Mutations in a nanobody designed against the molybdopterin synthase sulfur carrier subunit

The target is the molybdopterin synthase sulfur carrier subunit from Xanthomonadales: MSVTVTVLYFASLREAAGIEREQVQTAAADLRALYAELDARHGLRWPSQRLRVAVDGAFVGWDDALREGSEVVFIPPVSGG

The starting nanobody, numbered sequentially along its chain, is: EVQLVESGGGLVQAGGSLRLSCAASGFTSSFDSMDWYRQAPGKQRVVVASILENGITAYSNSVKGRFTISRDNAKNTVYLQMNSLKPEDTAVYYCAAGRYDPRTGDYPDYWGQGTQVTVSS

Modelled complex:
């Protein structure tokens, strides 16, 4: 039921987490739940609504499921213009 | 002041290639991210590609495998190599950049003026 993913942190998220990357074993059903788990662990600054998320080099949705061995990147806020 | 200036747009036949450039000036440190967005007529501006401070890249599914974002830190320039172009890639392409300021808590972002890409059949 759990998967292992690699999470990369940048900018203010890296400063909040205190690390640039980590391997995470998680039972989170989707990327939104993963982010909530990591926010609880590290005290990340931004709600997921203000971020983008990418998996293995592709922008994805917050409700997409996690995949074993994937690389997850939370991309800090950029206003949409 | 920070300025972003795009270049390299134009008219190209389907299947062709273009390379966009975005020259950044007026900043003292690297951006946390630099992005390419595009806006087709009558549509919202959407992200196409991002490159982060450590070189990690991300792409929309519609362009992954065809477009490549890259950065030349010595020239303060980000590029978008666009291959296998399709008519649906027709849009104004914008360069954007952002940097978190921990002193103020702000995350100001900067936008270029846009460059037109038109792909004919």
């Amino acid at each position: 039921m759990s998967v292992t993913v690699t999470v990369l942190y940048f900018a203010s998220l890296r400063e909040a987490a205190g690390i640039e990357r980590e391997q995470v074993q998680t039972a989170a059903a989707d990327l939104r739940a993963l982010y909530a788990e990591l926010d609880a662990r590290h005290g990340l600054r931004w709600p997921s609504q203000r971020l983008r998320v990418a998996v293995d080099g592709a922008f994805v949705g917050w409700d997409d499921a996690l995949r074993e061995g994937s690389e997850v990147v939370f991309i800090p806020p950029v206003s949409g213009g | 002041e920070v300025q972003l200036v795009e270049s390299g747009g134009g008219l190209v036949q389907a299947g062709g290639s273009l390379r966009l450039s975005c020259a950044a000036s007026g900043f003292t440190s690297s951006f946390d991210s630099m992005d390419w967005y595009r806006q087709a007529p009558g549509k919202q501006r959407v992200v196409v590609a991002s490159i982060l401070e450590n070189g990690i890249t991300a792409y929309s599914n519609s362009v992954k495998g065809r477009f490549t974002i890259s950065r030349d830190n010595a020239k303060n320039t980000v590029y978008l190599q666009m291959n296998s172009l399709k008519p649906e890639d027709t849009a104004v392409y914008y360069c954007a950049a952002g940097r978190y300021d921990p002193r103020t808590g702000d995350y100001p972002d900067y936008w270029g003026q846009g460059t037109q890409v038109t792909v004919s059949s």

Nothing here is measured; all structures and outcomes are computed predictions.

With the starting design as the baseline, N54H+A58K sharply lowers predicted affinity for the target. In the binder's CDR2, Asn54 originally rests against target Phe10 and Ala58 against target Phe59. The mutant cannot be placed reliably, so its contacts are unknown. A long, charged lysine may fit poorly on this nonpolar surface, but the histidine could also contribute. The starting design remains the incumbent.

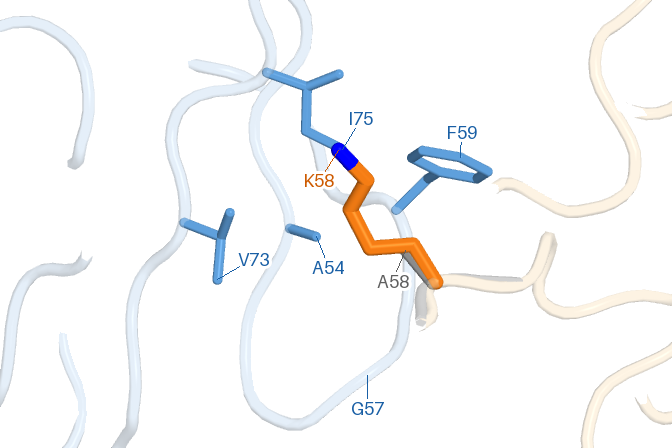
A58K laid onto the earlier pose near target Phe59 and Ile75, with the old side chain gray, the new one orange and target residues blue. Dashes in these pictures mark polar contacts in a single prediction; the description keeps to bonds found in a majority of the models.

What A58V+D109S produces is tighter predicted binding, and this mutant becomes the incumbent. Binder Val58 keeps the contact with target Phe59 and adds target Ala54, Gly57, Ala58 and Ile75, suggesting that a small branched side chain fills this patch better. In CDR3, Ser109 retains aspartate's contact with target Val78 and its hydrogen bond to the Ser79 backbone, but loses the other Ser79 interactions. Binder Glu53 also gains a hydrogen bond to the backbone of target Ala11. Neither mutation can be credited alone.

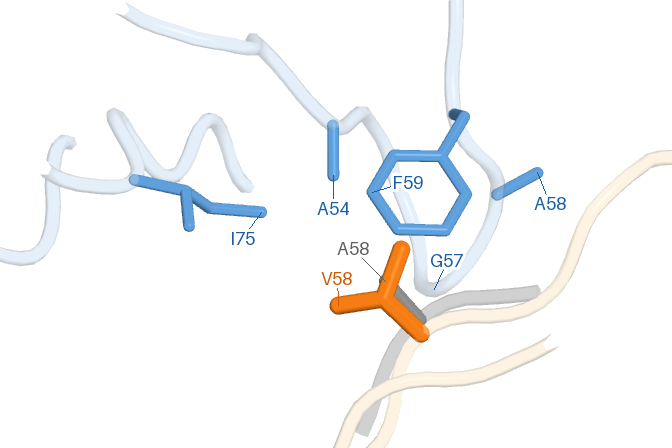
A58V among target Ala54, Gly57, Ala58, Phe59 and Ile75.

With S50Y+S109L, the predicted affinity of the binder falls steeply. In the incumbent, CDR2 Ser50 only grazes target Phe59, while Ser109 hydrogen-bonds to the backbone of target Ser79. Leucine cannot make a side-chain hydrogen bond, and tyrosine needs much more room than serine. Either could matter, but there is no dependable model of the mutant complex to consult.

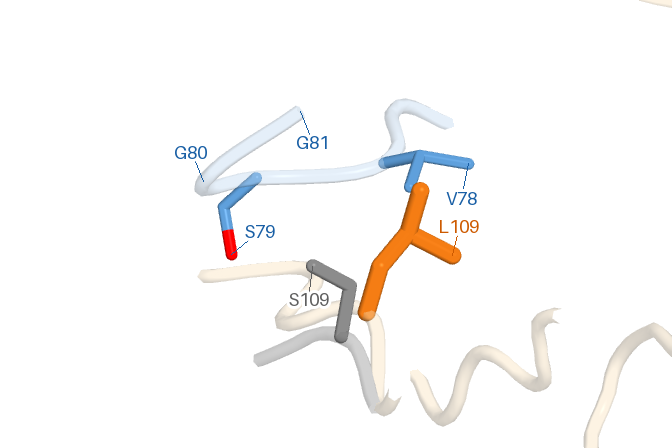
S109L laid onto the earlier pose beside target Val78, Ser79, Gly80 and Gly81.

Here E53I+V58A is examined, and predicted binding is diminished by it. Binder Glu53 touches target Phe10 and Ala11, hydrogen-bonds to the Ala11 backbone and forms a salt bridge with target Arg14; isoleucine merely brushes Phe10. Alanine at binder position 58 reaches only target Phe59. CDR2 thus gives up both polar and nonpolar contacts, and their costs cannot be separated.

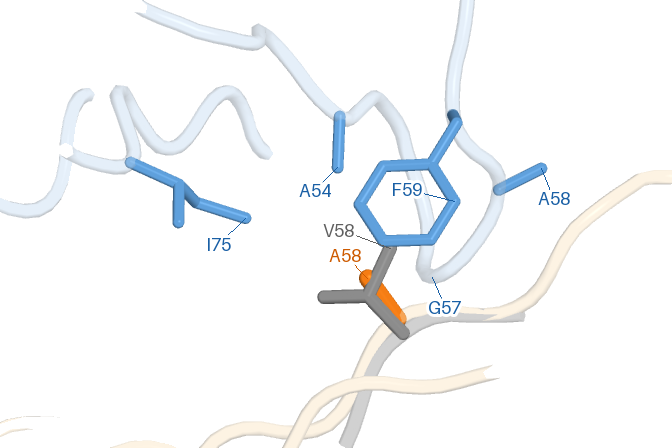
V58A with target Ala54, Gly57, Ala58, Phe59 and Ile75.

Relative to the incumbent, D106K+Y107S+S109T lowers computed affinity. Reversing the charge at binder position 106 removes a salt bridge with target Arg50. Binder Tyr107 lies against target Pro76 and Pro77 and bonds through its backbone to Ser79, whereas serine hardly reaches this loop. Binder Thr109 still engages target Val78 and Ser79, so the other two CDR3 mutations seem the likelier causes.

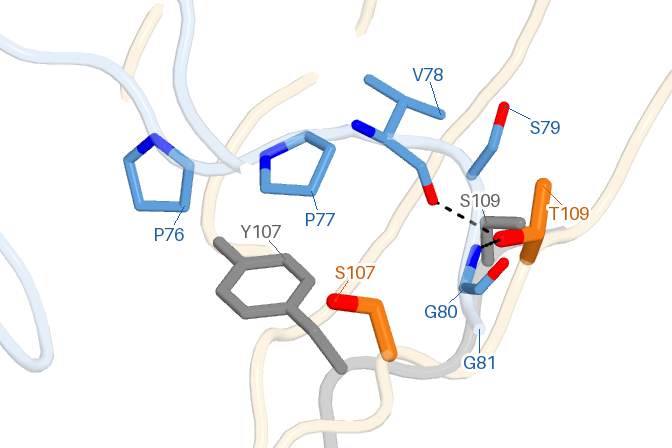
Y107S+S109T along the target loop from Pro76 to Gly81.

What S50G+L52K produces is much weaker predicted binding. Binder Leu52 sits against target Phe10 and Ile75, a hydrophobic surface where lysine's charge would probably be costly to bury. Glycine removes the small side chain at binder position 50, near target Phe59, and may loosen the backbone. Both explanations are tentative, since the mutant finds no convincing orientation on the target.

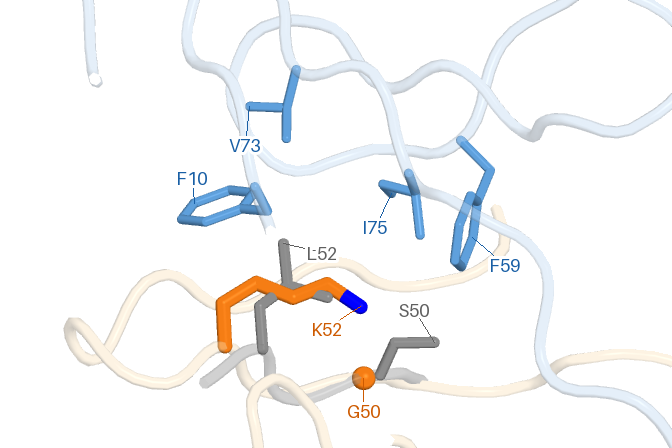
S50G+L52K near target Phe10, Phe59, Val73 and Ile75.

With I56R+G98I+Y107D, modelled affinity rises, and all three mutations are carried forward. In CDR2, Arg56 keeps isoleucine's contact with target Leu8 and adds a salt bridge to Glu71, despite the like charge of target Arg21 nearby. In CDR3, Ile98 reaches target Val78, where glycine has no steady partner. Asp107 trades tyrosine's contacts with the target prolines for hydrogen bonds to the backbone and side chain of target Ser12, both suitable donors for a carboxylate. Elsewhere, binder Asp32 gains a salt bridge with target Arg14, while binder Glu53 releases Phe10 and Ala11. The gain belongs to the combination.

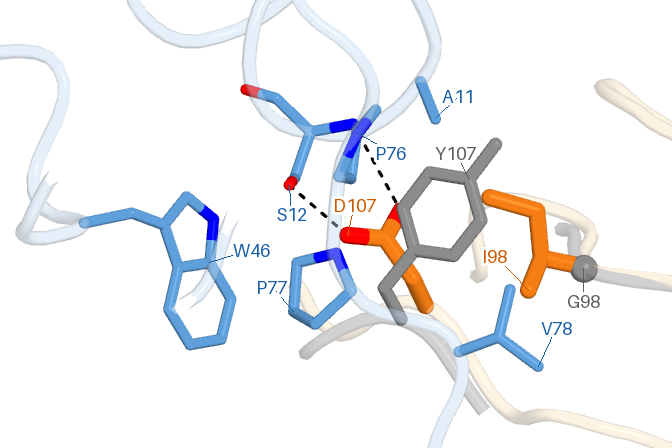
G98I+Y107D near target Ser12, Pro76, Pro77 and Val78, with the old binder laid onto the new pose.

The next mutant is S50W+T57Y, and predicted binding is greatly diminished. Binder Trp50 presses against target Phe59 and Ile75, where serine only skims Arg52 and Phe59. Binder Tyr57, like threonine, has just a glancing contact with target Gly57. The contacts do not explain the loss, although a bulky ring at position 50 may be hard to accommodate.

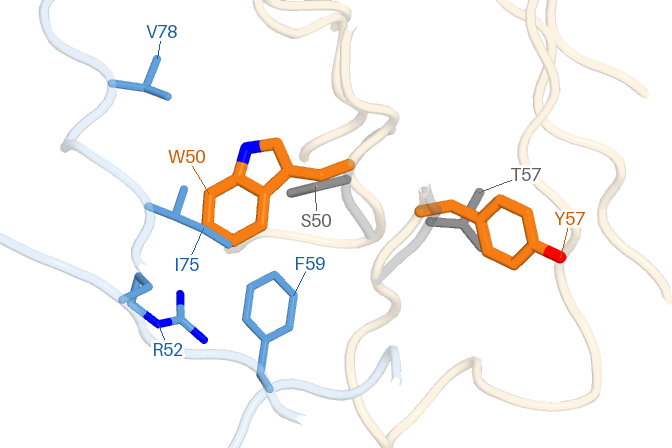
S50W+T57Y with target Arg52, Phe59, Ile75 and Val78.

With the incumbent as the baseline, V58E+G105D+D107Y greatly lowers predicted affinity. No trustworthy complex emerges, so only the old contacts offer clues. Glutamate brings a charge to the largely nonpolar patch around target Ala54 and Phe59, and tyrosine removes the carboxylate that bonds to target Ser12. Aspartate adds bulk and charge where binder Gly105 skirts target Ser12 and Arg45. Earlier incumbents tolerate Tyr107, which casts more suspicion on the other two mutations.

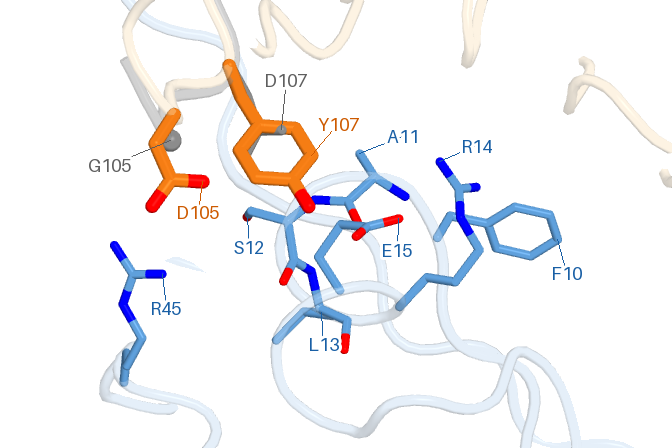
G105D+D107Y laid onto the earlier pose near target Ser12, Arg14, Glu15 and Arg45.

What L52F+I98Y produces is weaker computed binding. Binder Phe52 touches target Phe10 and Ile75, whereas leucine in this incumbent reaches only Phe10. Binder Tyr98 meets target Pro76 in place of Val78. The salt bridge from binder Asp32 to target Arg14 disappears, as does the bond from binder Asp107 to the target Ser12 backbone, suggesting that the larger rings disturb neighbouring polar contacts.

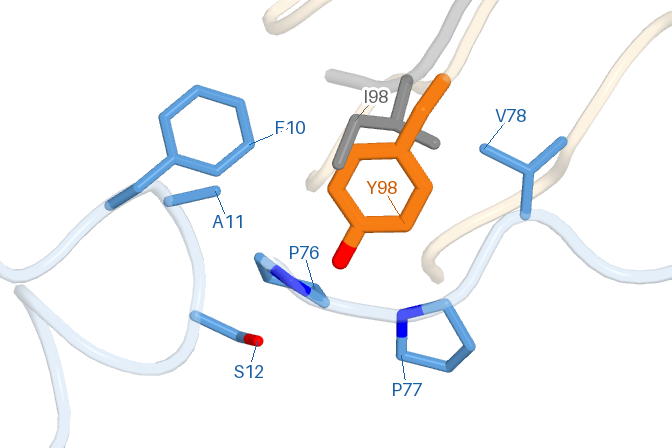
I98Y near target Phe10, Ser12, Pro76 and Val78.

With R56V+P108Y, predicted affinity stays about where it was, and the incumbent is kept. Binder Val56 scarcely reaches target Leu8 and Glu71. It gives up arginine's salt bridge but also escapes the like charge of target Arg21, and these effects may offset each other. Neither proline nor tyrosine at binder position 108 makes a lasting target contact.

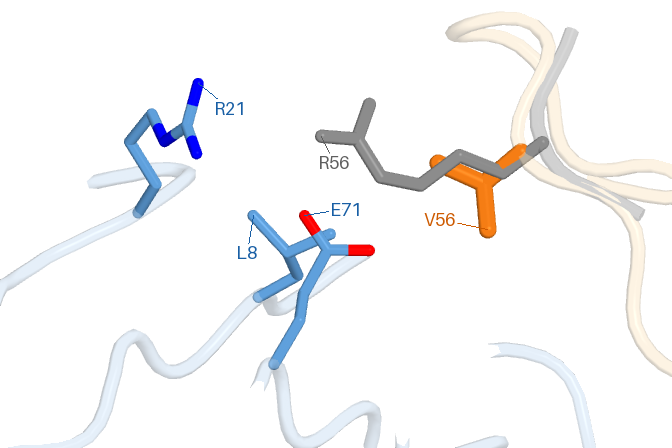
R56V beside target Leu8, Arg21 and Glu71.

Here D32Y+Y100W is examined, and modelled binding is strongly diminished. In CDR1, Tyr32 keeps the contact with target Ala11 and adds Phe10, but cannot replace aspartate's salt bridge to Arg14. In CDR3, Trp100 touches target Ala11, Ser12 and Glu15 just as tyrosine does, while binder Asp107 loses part of its hold on Ser12. Extra aromatic surface appears to be a poor exchange for these polar interactions.

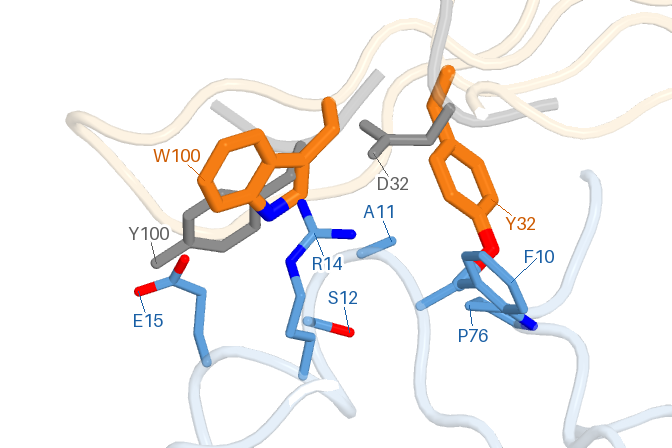
D32Y+Y100W around target Phe10, Ala11, Ser12, Arg14 and Glu15.

Set against the incumbent, L52V+Y59I lowers expected affinity. Binder Val52 still touches target Phe10, and binder Ile59 preserves the backbone hydrogen bonds to target Gly57 and Phe59. Framework Lys64 loses its bond to the backbone of target Asp56, but other polar contacts appear, including a salt bridge from binder Glu53 to target Arg14. These mixed changes give no clear explanation.

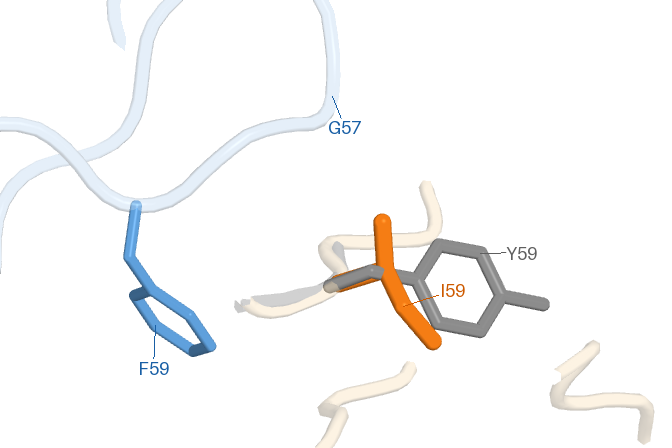
Y59I next to target Gly57 and Phe59.

What N54S+I98G produces is far weaker predicted binding. Binder Ser54 maintains asparagine's contact with target Phe10, but Gly98 leaves target Val78 almost untouched. Nearby contacts rearrange, with binder Glu53 replacing Asp32 as the partner of target Arg14. Losing the hydrophobic side chain at position 98 is a plausible cause, though this mutant does not isolate it.

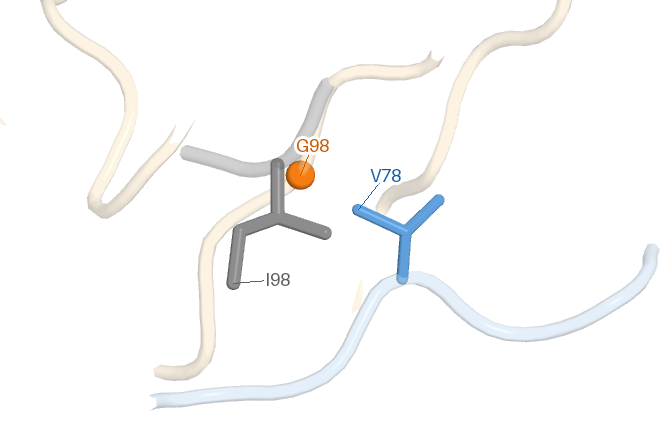
I98G beside target Val78, with the old binder laid onto the new pose.

With S50Y+Y59L, computed affinity falls a long way. Binder Tyr50 makes fuller contact than serine with target Arg52 and Phe59 and also reaches Ile75, but framework Tyr37 loses its hydrogen bond to Arg52. Binder Leu59 keeps the backbone pairing with target Gly57 and loses that with Phe59, and contacts with target Val78 and Gly80 also drop away. A large ring at position 50 may be wedging the surfaces out of alignment.

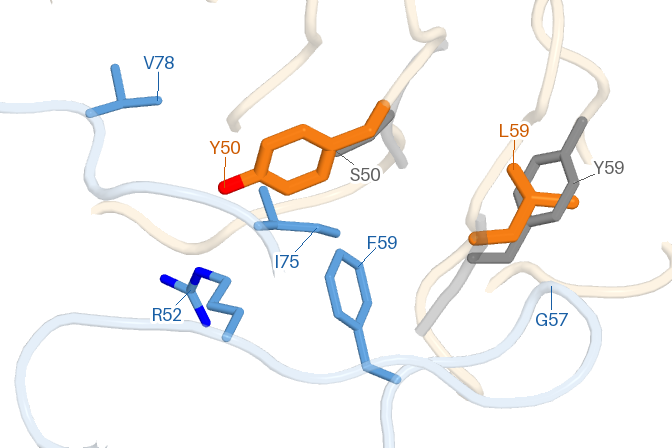
S50Y+Y59L with target Arg52, Gly57, Phe59 and Ile75.

The next mutant is S33I+L52M, and predicted binding is enhanced, making it the incumbent. In CDR1, Ser33 has no consistent target contact, whereas isoleucine lies against target Phe10 and Pro76. Binder Met52 keeps leucine's contact with Phe10 and extends to target Ile75. Binder Glu53 also joins Asp32 in pairing with target Arg14. Together, the two nonpolar side chains appear to cover more hydrophobic surface while sparing the surrounding polar contacts.

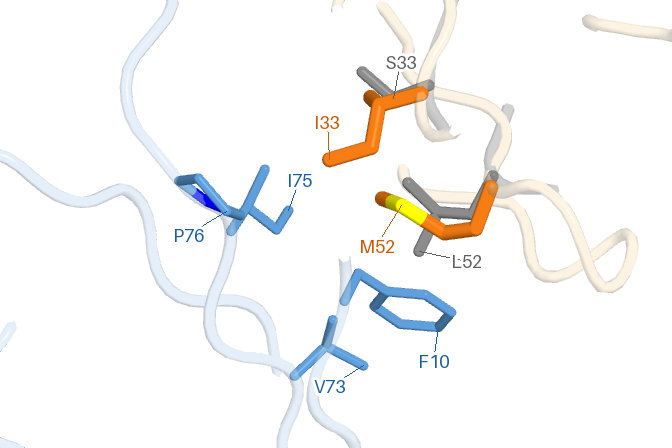
S33I+L52M near target Phe10, Val73, Ile75 and Pro76.

Compared with the incumbent, N54G+V58A keeps predicted affinity roughly at baseline and is not carried forward. Binder Gly54 loses the contact with target Phe10, and alanine at binder position 58 retains only target Phe59. Binder Tyr37 and Met52 also release target Arg52 and Ile75, respectively. The contacts do not explain why these losses cost so little, but neither Asn54 nor Val58 looks indispensable in this binder.

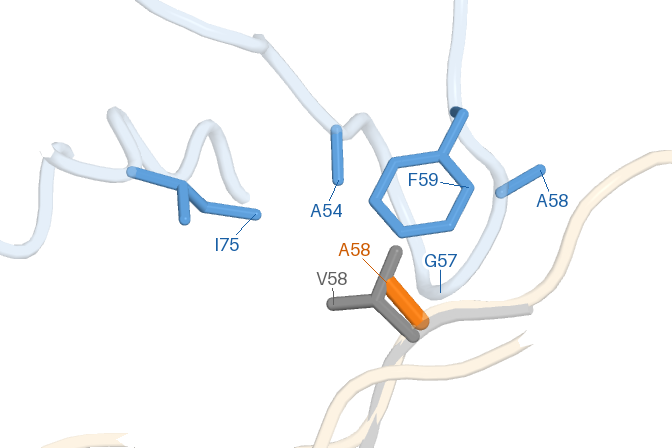
V58A facing target Ala54, Gly57, Ala58, Phe59 and Ile75.

The best design overall carries S33I+L52M+I56R+A58V+G98I+Y107D+D109S. Its interface is modelled with confidence, and it is predicted to bind far better than the starting design.

Its sequence is: EVQLVESGGGLVQAGGSLRLSCAASGFTSSFDIMDWYRQAPGKQRVVVASIMENGRTVYSNSVKGRFTISRDNAKNTVYLQMNSLKPEDTAVYYCAAIRYDPRTGDDPSYWGQGTQVTVSS

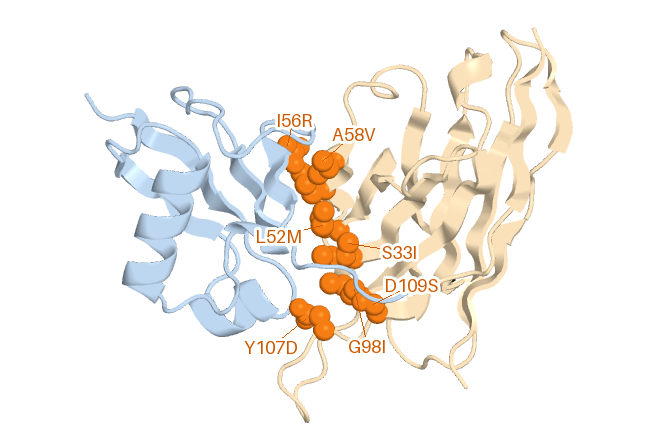
The whole final complex, with the target pale blue, the binder pale orange and the side chains that differ from the start as orange spheres.

The predictions favor a binder that covers this target's hydrophobic surface with medium-sized, nonaromatic side chains. Binder Ile33 and Met52 together cover target Phe10, Ile75 and Pro76, and binder Ile98 meets target Pro76 and Val78. A small nonpolar residue at binder position 58 faces target Phe59, with valine making more contact than alanine. Because the mutations come in groups, these preferences for individual positions are inferences.

Around that surface, the models favor acidic residues at binder positions 32 and 53 for target Arg14, aspartate at 107 for target Ser12, and a small polar residue at 109 for the target Ser79 backbone. They also retain binder Tyr59 in backbone pairing with target Gly57 and Phe59, and binder Tyr100 against target Ala11, Ser12 and Glu15. Binder Asp35 and Tyr37 hold target Arg52, while framework Trp111 lies along the target's C-terminal tail. Binder positions 56 and 108 appear more permissive.

The predictions disfavor mutants that put a charge at binder position 52 or 58, replace Ser50 with an aromatic residue, or remove the Ile98 side chain. They also disfavor the larger rings tried at positions 32, 52, 98 and 100, which come with losses among the neighbouring polar contacts. Added nonpolar contact fares best in these models when the interactions with target Ser12, Arg14 and Arg52 survive alongside it.